# Designing a nanobody against a DUF1902 domain-containing protein

Target, a DUF1902 domain-containing protein from Sphingomonadaceae: MAEWTVRADYDPDSKSWYVFDSDVPGLSTGADSLEELEAKLPGMIVELLALNEHLFDDNSRINGPHSFRLVAHHEAFRAIAA

Starting nanobody, numbered sequentially along the chain: QVQLVESGGGLVQAGGSLRLSCAASGRTFSVGMFGWFRQAQGKEREFVATIYALNGRTYYTNSVKGRFTISRDDATNTVYLQMNSLKPEDTAIYYCAAIDLDSDSGGLTEKAYDYWGQGTQVTVSS

Predicted structure:
């Protein structure tokens, strides 16, 4: 089973999550929530792997069953009122 | 809005090297990926290389792997394509392109890219 990693970060200007790194070649996407992002990823991953299969030396990774891991970065800094 | 301006094209002998530059201006902080494409006379524009703006992971088309290197200088908002061991088959107009962070796209196809430069000619003589 091929496992793909998708790393997302939050953009406070757009108030949305975006992909800043992935081993799925060329993956670029975003969503207003992590739940929404997670829901759209399976279809995008399958489509991009099919479009870019010529970039893989061994097709066994792209032809088998797939899974993905969504890794989200989140930091919150808040002042505590005295 | 992002503006892209390529430079560094020219005539070079086979086996030689050339470095293309792409100066980015405008809302460059909103860019998720930069890429290079090329179009030979009579052919469709094809993917050459792409780089994630934030972490620098790169992808290359197979015909340029090991010979071309895409890189980015954050301080100058400039993207480079170092082309080594050039072949006559590399002769083309080379285009710089960029994708916004929030685009739903794959950075290996030209339809994915929101912004394009004017192109710079690279000619490799045998």
């Amino acid at each position: 089973m091929a496992e793909w990693t998708v790393r997302a970060d939050y953009d406070p200007d757009s108030k949305s999550w975006y992909v800043f790194d992935s081993d799925v070649p060329g993956l670029s996407t975003g969503a207003d929530s992590l739940e929404e992002l997670e829901a759209k990823l399976p279809g995008m991953i399958v489509e991009l792997l099919a479009l870019n299969e010529h970039l893989f030396d061994d097709n066994s990774r792209i032809n088998g069953p797939h899974s993905f891991r969504l890794v989200a970065h989140h930091e919150a800094f808040r002042a505590i009122a005295a | 809005q992002v503006q892209l301006v390529e430079s560094g094209g020219g005539l070079v002998q086979a086996g030689g090297s050339l470095r293309l530059s792409c100066a980015a201006s405008g809302r460059t902080f909103s860019v998720g990926m930069f890429g290079w494409f090329r179009q030979a006379q009579g052919k469709e524009r094809e993917f050459v290389a792409t780089i994630y703006a934030l972490n620098g992971r790169t992808y290359y088309t197979n015909s340029v792997k090991g010979r071309f290197t895409i890189s980015r200088d954050d301080a100058t908002n400039t993207v480079y394509l170092q082309m080594n061991s050039l072949k006559p088959e590399d002769t083309a107009i080379y285009y710089c392109a960029a994708i916004d962070l929030d685009s739903d796209s794959g950075g290996l196809t030209e339809k994915a890219y929101d912004y394009w430069g004017q192109g710079t000619q690279v000619t490799v003589s045998s």

All structures and binding effects here come from computation rather than measurement.

## Aromatic contacts and the binder's loops

Problem: What does p.Leu101Ala, in CDR3, do to the starting design?

Solution: The replacement is predicted to be harmless, and the working design is unchanged. Alanine rests against target Tyr18 just as leucine does, while binder Ser103 gains a backbone hydrogen bond to target Ser28 and binder Asp104 touches target Met44. Leucine's extra bulk seems dispensable.

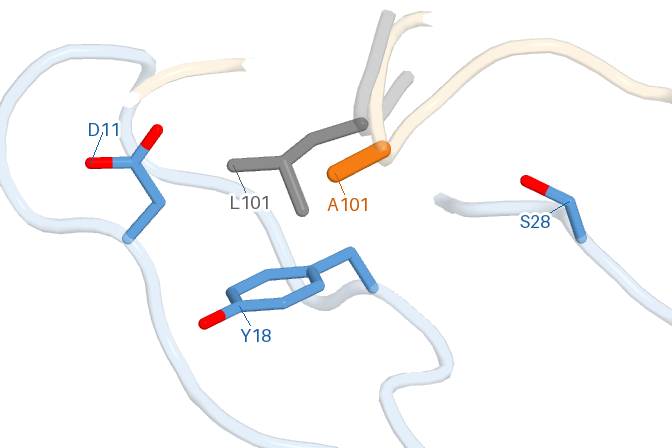
Replacement p.Leu101Ala near target Asp11, Tyr18 and Ser28, with the old side chain gray, the new one orange and target residues blue. Throughout, dashed lines are the polar contacts of just the one model drawn; the text counts only contacts that most of the models share.

Problem: How does a candidate with p.Tyr59Gly, in CDR2, compare?

Solution: It is a poorer predicted binder and is set aside. Tyrosine hydrogen-bonds to the backbone of target Ser22 and lies against target Pro25. Glycine has no side chain for either job, which may explain the loss, though this candidate cannot be placed reliably on the target.

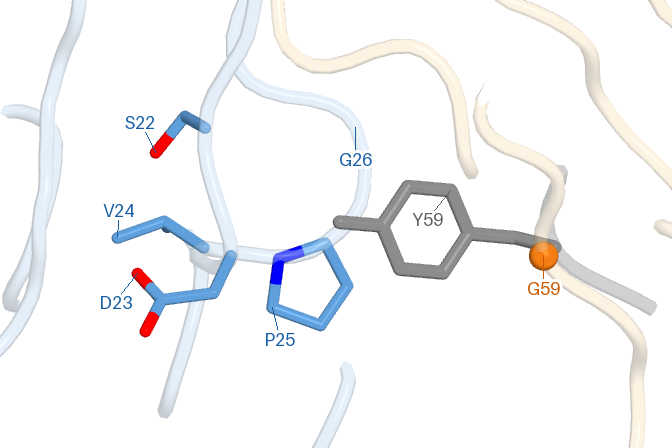
Replacement p.Tyr59Gly beside target residues Ser22 through Gly26.

## The middle of CDR3

Problem: What follows from p.Ser105Gly?

Solution: This is predicted to improve binding, and the candidate becomes the working design. Both residues make a backbone-to-backbone hydrogen bond with target Ser28. With glycine, binder Ser103 also bonds to Ser28 through its backbone, while binder Leu108 loses contact with target Gly26. Glycine's small size and flexibility may let the loop settle more comfortably.

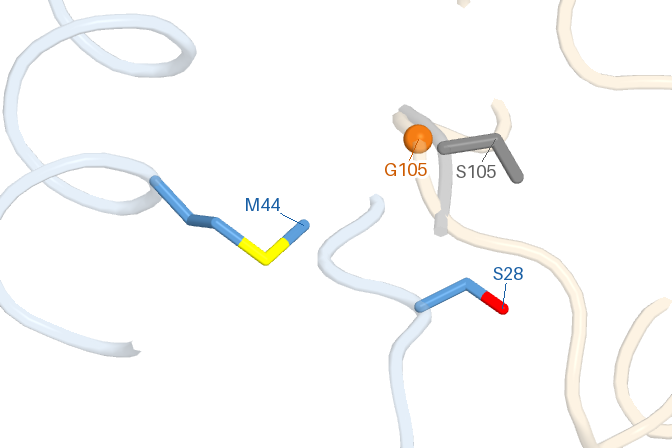
Replacement p.Ser105Gly with target Ser28 and Met44.

Problem: What is the effect of p.Asp104Val?

Solution: It is predicted to impair binding severely and is dropped. Aspartate forms a salt bridge with target Lys40, hydrogen-bonds to Thr29 and touches Met44. The valine candidate's pose is too uncertain to interpret, but a nonpolar side chain can supply neither the charge nor the hydrogen bond, a likely cause of the loss.

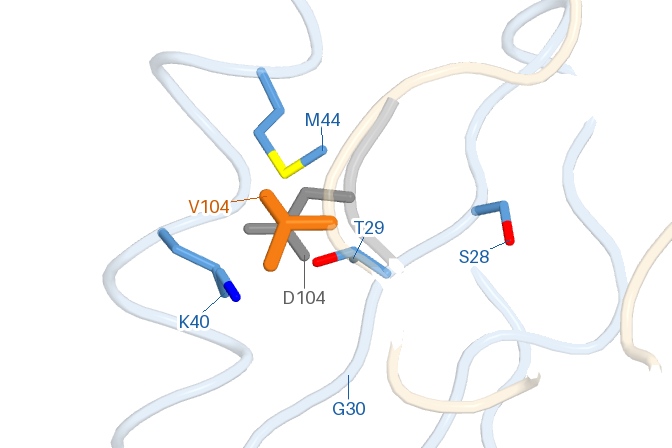
Replacement p.Asp104Val among target Ser28, Thr29, Gly30, Lys40 and Met44.

Problem: How does p.Gly105Thr fare?

Solution: Threonine is expected to hurt, so glycine stays. The backbone bond to target Ser28 survives, and the new side chain presses against that residue. Binder Leu108 regains target Gly26, but binder Ser103 loses its bond to Ser28. A branched side chain may nudge the loop out of its preferred position.

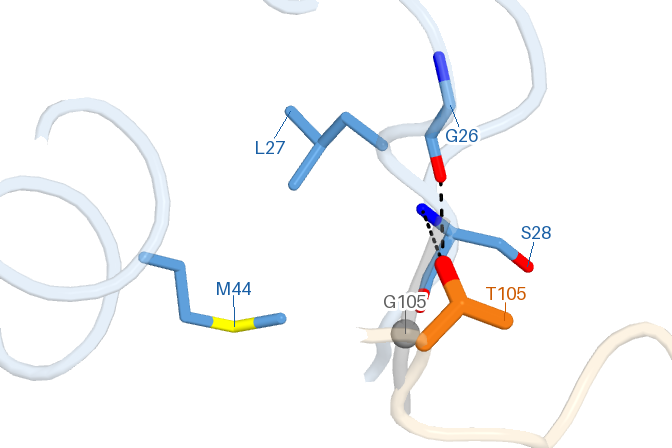
Replacement p.Gly105Thr with target Gly26, Leu27, Ser28 and Met44.

Problem: What happens with p.Ser103Gln?

Solution: Predicted binding is about the same, and serine is retained. Either residue hydrogen-bonds to target Ser28 through its own backbone, so the side chain probably matters little.

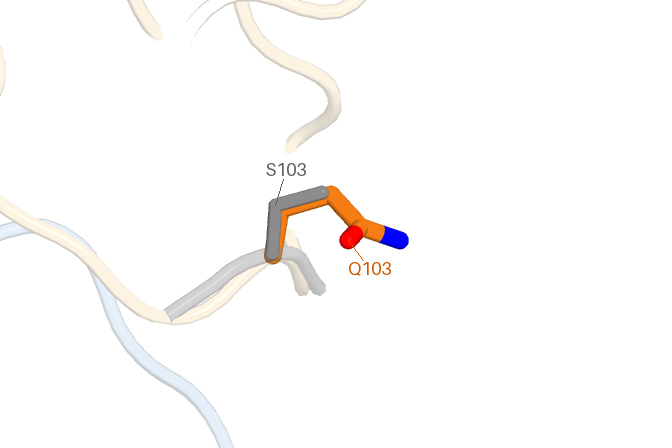
Replacement p.Ser103Gln, with no target residue close enough to be drawn.

## CDR2 and CDR3 along the target's strands

Problem: What does p.Asn55Ser, in CDR2, do?

Solution: It is predicted to be helpful and joins Gly105 in the working design. Asparagine touches target Phe20 and Asp21 and hydrogen-bonds to Asp21. Serine keeps the Asp21 interactions and trades the packing on Phe20 for a hydrogen bond to its backbone. The shorter side chain seems to put a hydroxyl within reach of both partners.

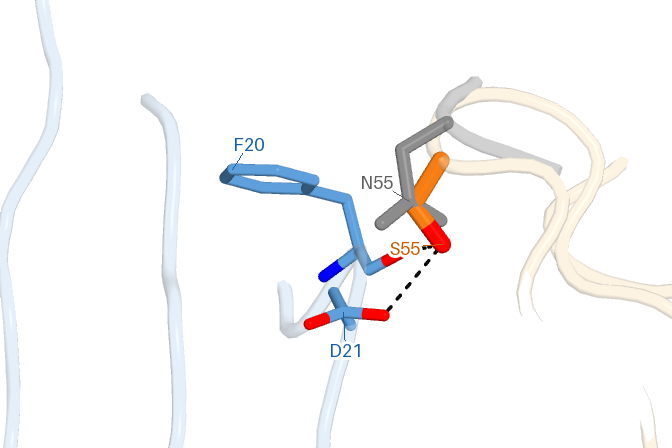
Replacement p.Asn55Ser beside target Phe20 and Asp21.

Problem: With Ser55 in place, what does p.Gly105Ser do in CDR3?

Solution: Restoring serine gives a poorer predicted binder, so glycine remains. The backbone bond to target Ser28 holds, and binder Leu108 again touches target Gly26. Binder Ser103 keeps its bond this time, so losing that bond cannot be the general explanation. The contacts leave the cause open, though serine and threonine may both restrict the loop.

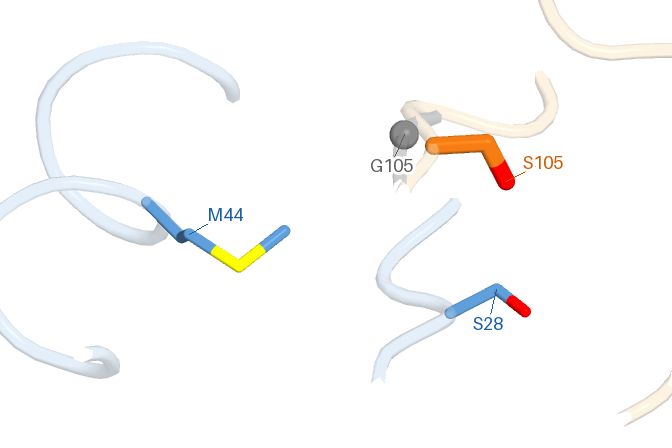
Replacement p.Gly105Ser near target Ser28 and Met44.

Problem: How does p.Tyr52Phe, in CDR2, compare with the working design?

Solution: This candidate is a far poorer predicted binder and is discarded. Phenylalanine still lies against target Phe20 and Asp21, but merely touches Leu27, whose backbone the tyrosine hydrogen-bonds to. Binder Met33 gains contact with target Ser28, while the bonds from binder Ser103 to Ser28 and binder Lys65 to target Leu55 disappear. Since only a hydroxyl is removed, that group appears to be a key anchor.

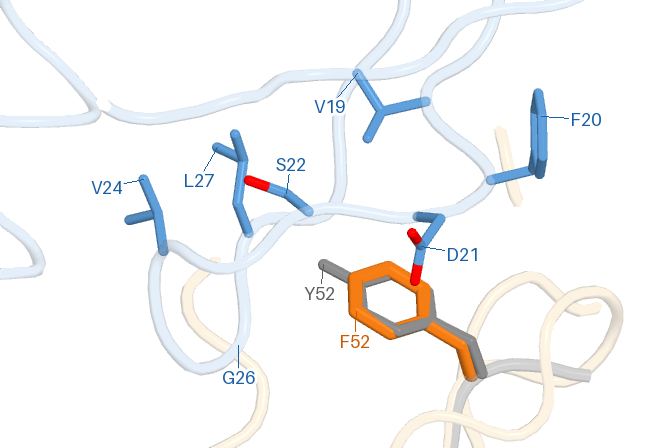
Replacement p.Tyr52Phe with nearby target residues including Phe20, Asp21 and Leu27.

Problem: What comes of p.Asp100Asn, in CDR3?

Solution: The replacement is predicted to be harmless but is not adopted. Both residues only graze target Ser28, so the charge here seems unimportant. Binder Lys65 loses its bond to the backbone of target Leu55 without evident cost.

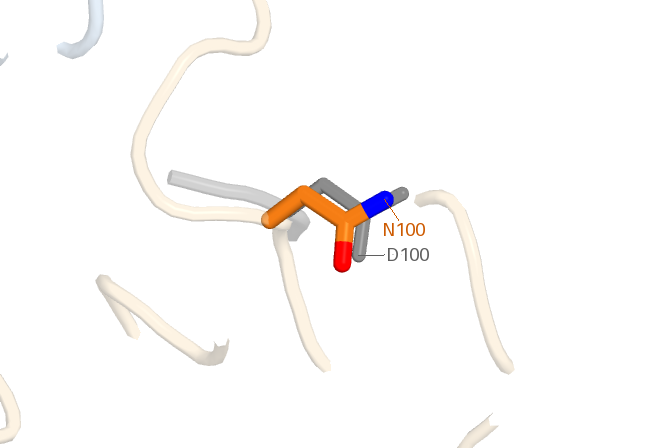
Replacement p.Asp100Asn, shown without target residues because none is near enough.

Problem: What is the result of p.Ser55Phe, in CDR2?

Solution: It is predicted to be harmful, and serine stays. The ring leans on target Phe20 and Asp21 but cannot make serine's hydrogen bonds to them, and binder Leu54 loses contact with Phe20. Together with the asparagine result, this suggests a site suited to a small polar group.

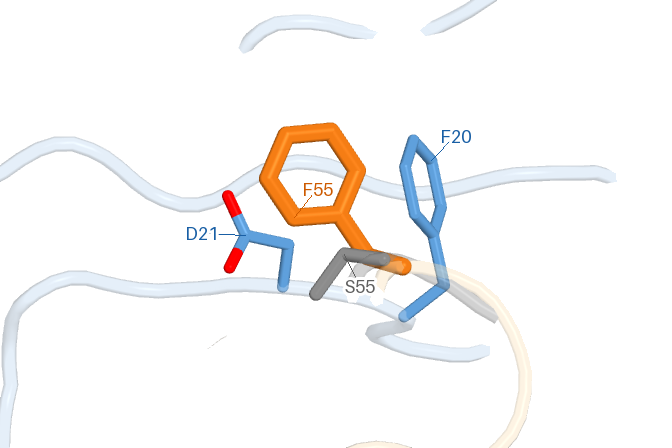
Replacement p.Ser55Phe next to target Phe20 and Asp21.

## CDR3 between the strands and the helix

Problem: What does p.Leu101Lys do?

Solution: Lysine is expected to help and is carried into the working design. It preserves leucine's contact with target Tyr18 and also reaches target Asp11, forming a salt bridge. Binder Ser55 gains packing on target Phe20, binder Leu54 leaves Tyr18, and binder Lys65 loses its bond to target Leu55. Since alanine and leucine perform alike here, the charge pairing is the likeliest source of the gain.

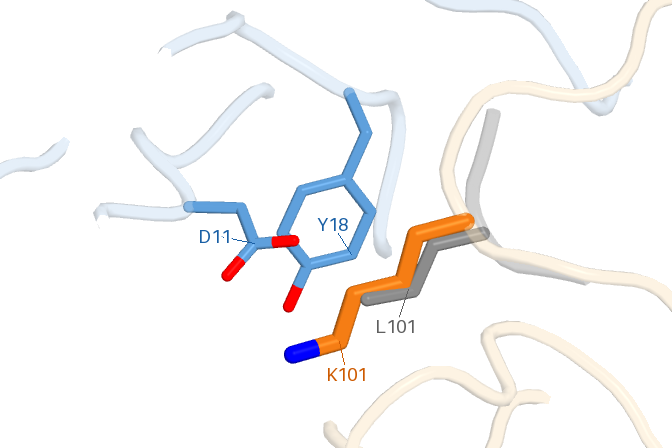
Replacement p.Leu101Lys with target Asp11 and Tyr18.

Problem: How does a candidate carrying p.Gly106Leu fare?

Solution: It is a poorer predicted binder and is not kept. Glycine just brushes target Gly26 and Leu48, whereas leucine rests on the helix at Met44 and Glu47. Binder Leu108 gains contact with target Gly26 as binder Met33 loses it. The new packing may come at the price of a displaced or stiffer loop.

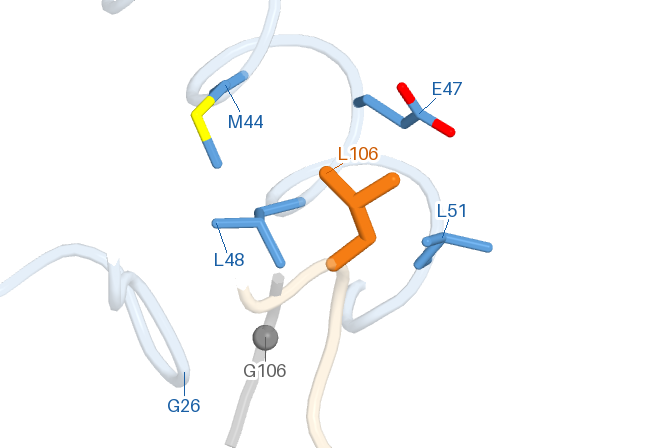
Replacement p.Gly106Leu among target Gly26, Met44, Glu47, Leu48 and Leu51.

Problem: What follows from p.Asp104Arg?

Solution: Arginine is predicted to impair binding, so aspartate stays. Aspartate's salt bridge with target Lys40 gives way to neighboring positive charges. Arginine does form a salt bridge with target Asp32, touch Gly30 and Ala31, bond to the Gly30 backbone, and bond through its own backbone to Thr29 and Lys40. Among other shifts, however, binder Ser103 and Gly105 lose their bonds to target Ser28. As with valine, losing the negative charge opposite Lys40 is a plausible cause.

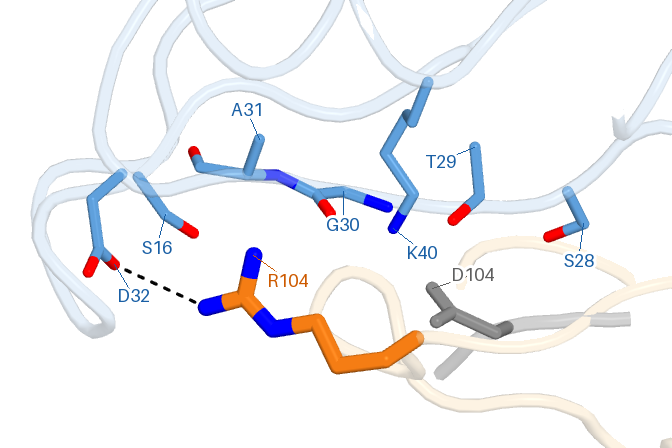
Replacement p.Asp104Arg with surrounding target residues including Thr29, Gly30, Asp32 and Lys40.

Problem: What is the effect of p.Ser103Gly?

Solution: It is predicted to be neutral, and the working design keeps serine. Glycine retains the backbone bond to target Ser28 and adds a backbone-to-backbone bond with target Thr29, to no clear benefit. Like glutamine, it suggests that this position works through its main chain.

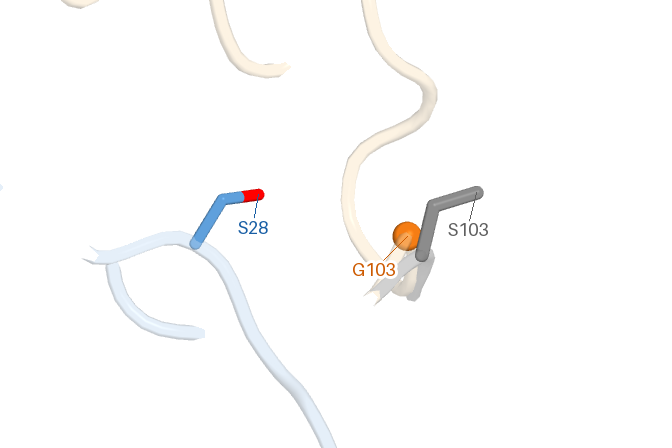
Replacement p.Ser103Gly beside target Ser28.

## CDR1

Problem: How does p.Phe29Tyr compare?

Solution: It is expected neither to help nor to hurt, and phenylalanine remains. Either ring rests against target Asp13, and the added hydroxyl makes no new hydrogen bond to the target.

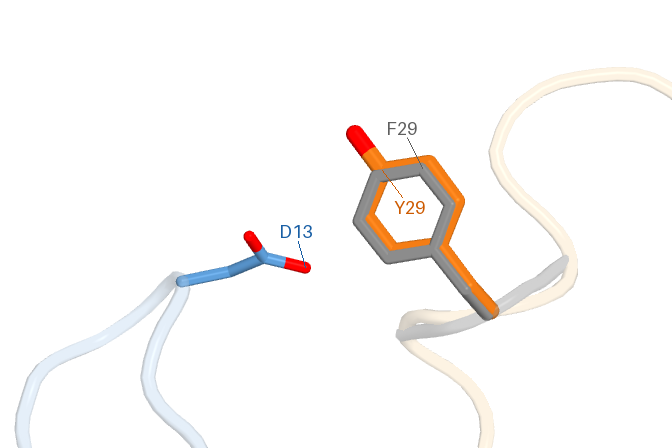
Replacement p.Phe29Tyr next to target Asp13.

## The whole interface

The best design combines p.Asn55Ser, p.Leu101Lys and p.Ser105Gly. It is a far better predicted binder than the starting nanobody, and its interface is modelled with confidence.

Final sequence: QVQLVESGGGLVQAGGSLRLSCAASGRTFSVGMFGWFRQAQGKEREFVATIYALSGRTYYTNSVKGRFTISRDDATNTVYLQMNSLKPEDTAIYYCAAIDKDSDGGGLTEKAYDYWGQGTQVTVSS

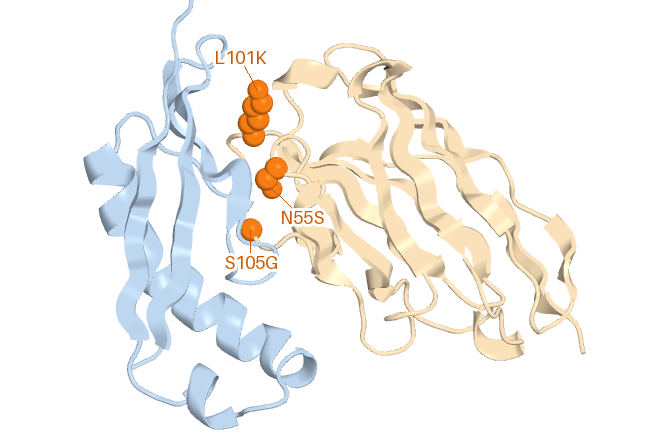
The final complex, with the target pale blue, the binder pale orange and side chains that differ from the start as orange spheres.

The predictions favor a binder that hydrogen-bonds along the target's exposed backbone from Phe20 to Ser28 and complements the nearby charges. In CDR2, they favor tyrosine at 52, whose hydroxyl reaches target Leu27, a small hydroxyl-bearing residue at 55 for target Phe20 and Asp21, and tyrosine at 59 beside target Ser22 and Pro25. Binder Arg57 pairs with target Asp21 and binder Leu108 rests on Pro25, Asn52 and Leu55, though neither is varied here.

In CDR3, they favor a long, positive side chain at 101 for target Asp11 and Tyr18, aspartate at 104 for target Lys40 and Thr29, and glycine at 105 and 106, where the loop runs close to target Gly26 and Ser28. Binder positions 29, 100 and 103 tolerate the replacements tried.

The changes to avoid, on these predictions, are removing the hydroxyl at 52 or the negative charge at 104, stripping the side chain from 59, and adding bulk at 55, 105 or 106.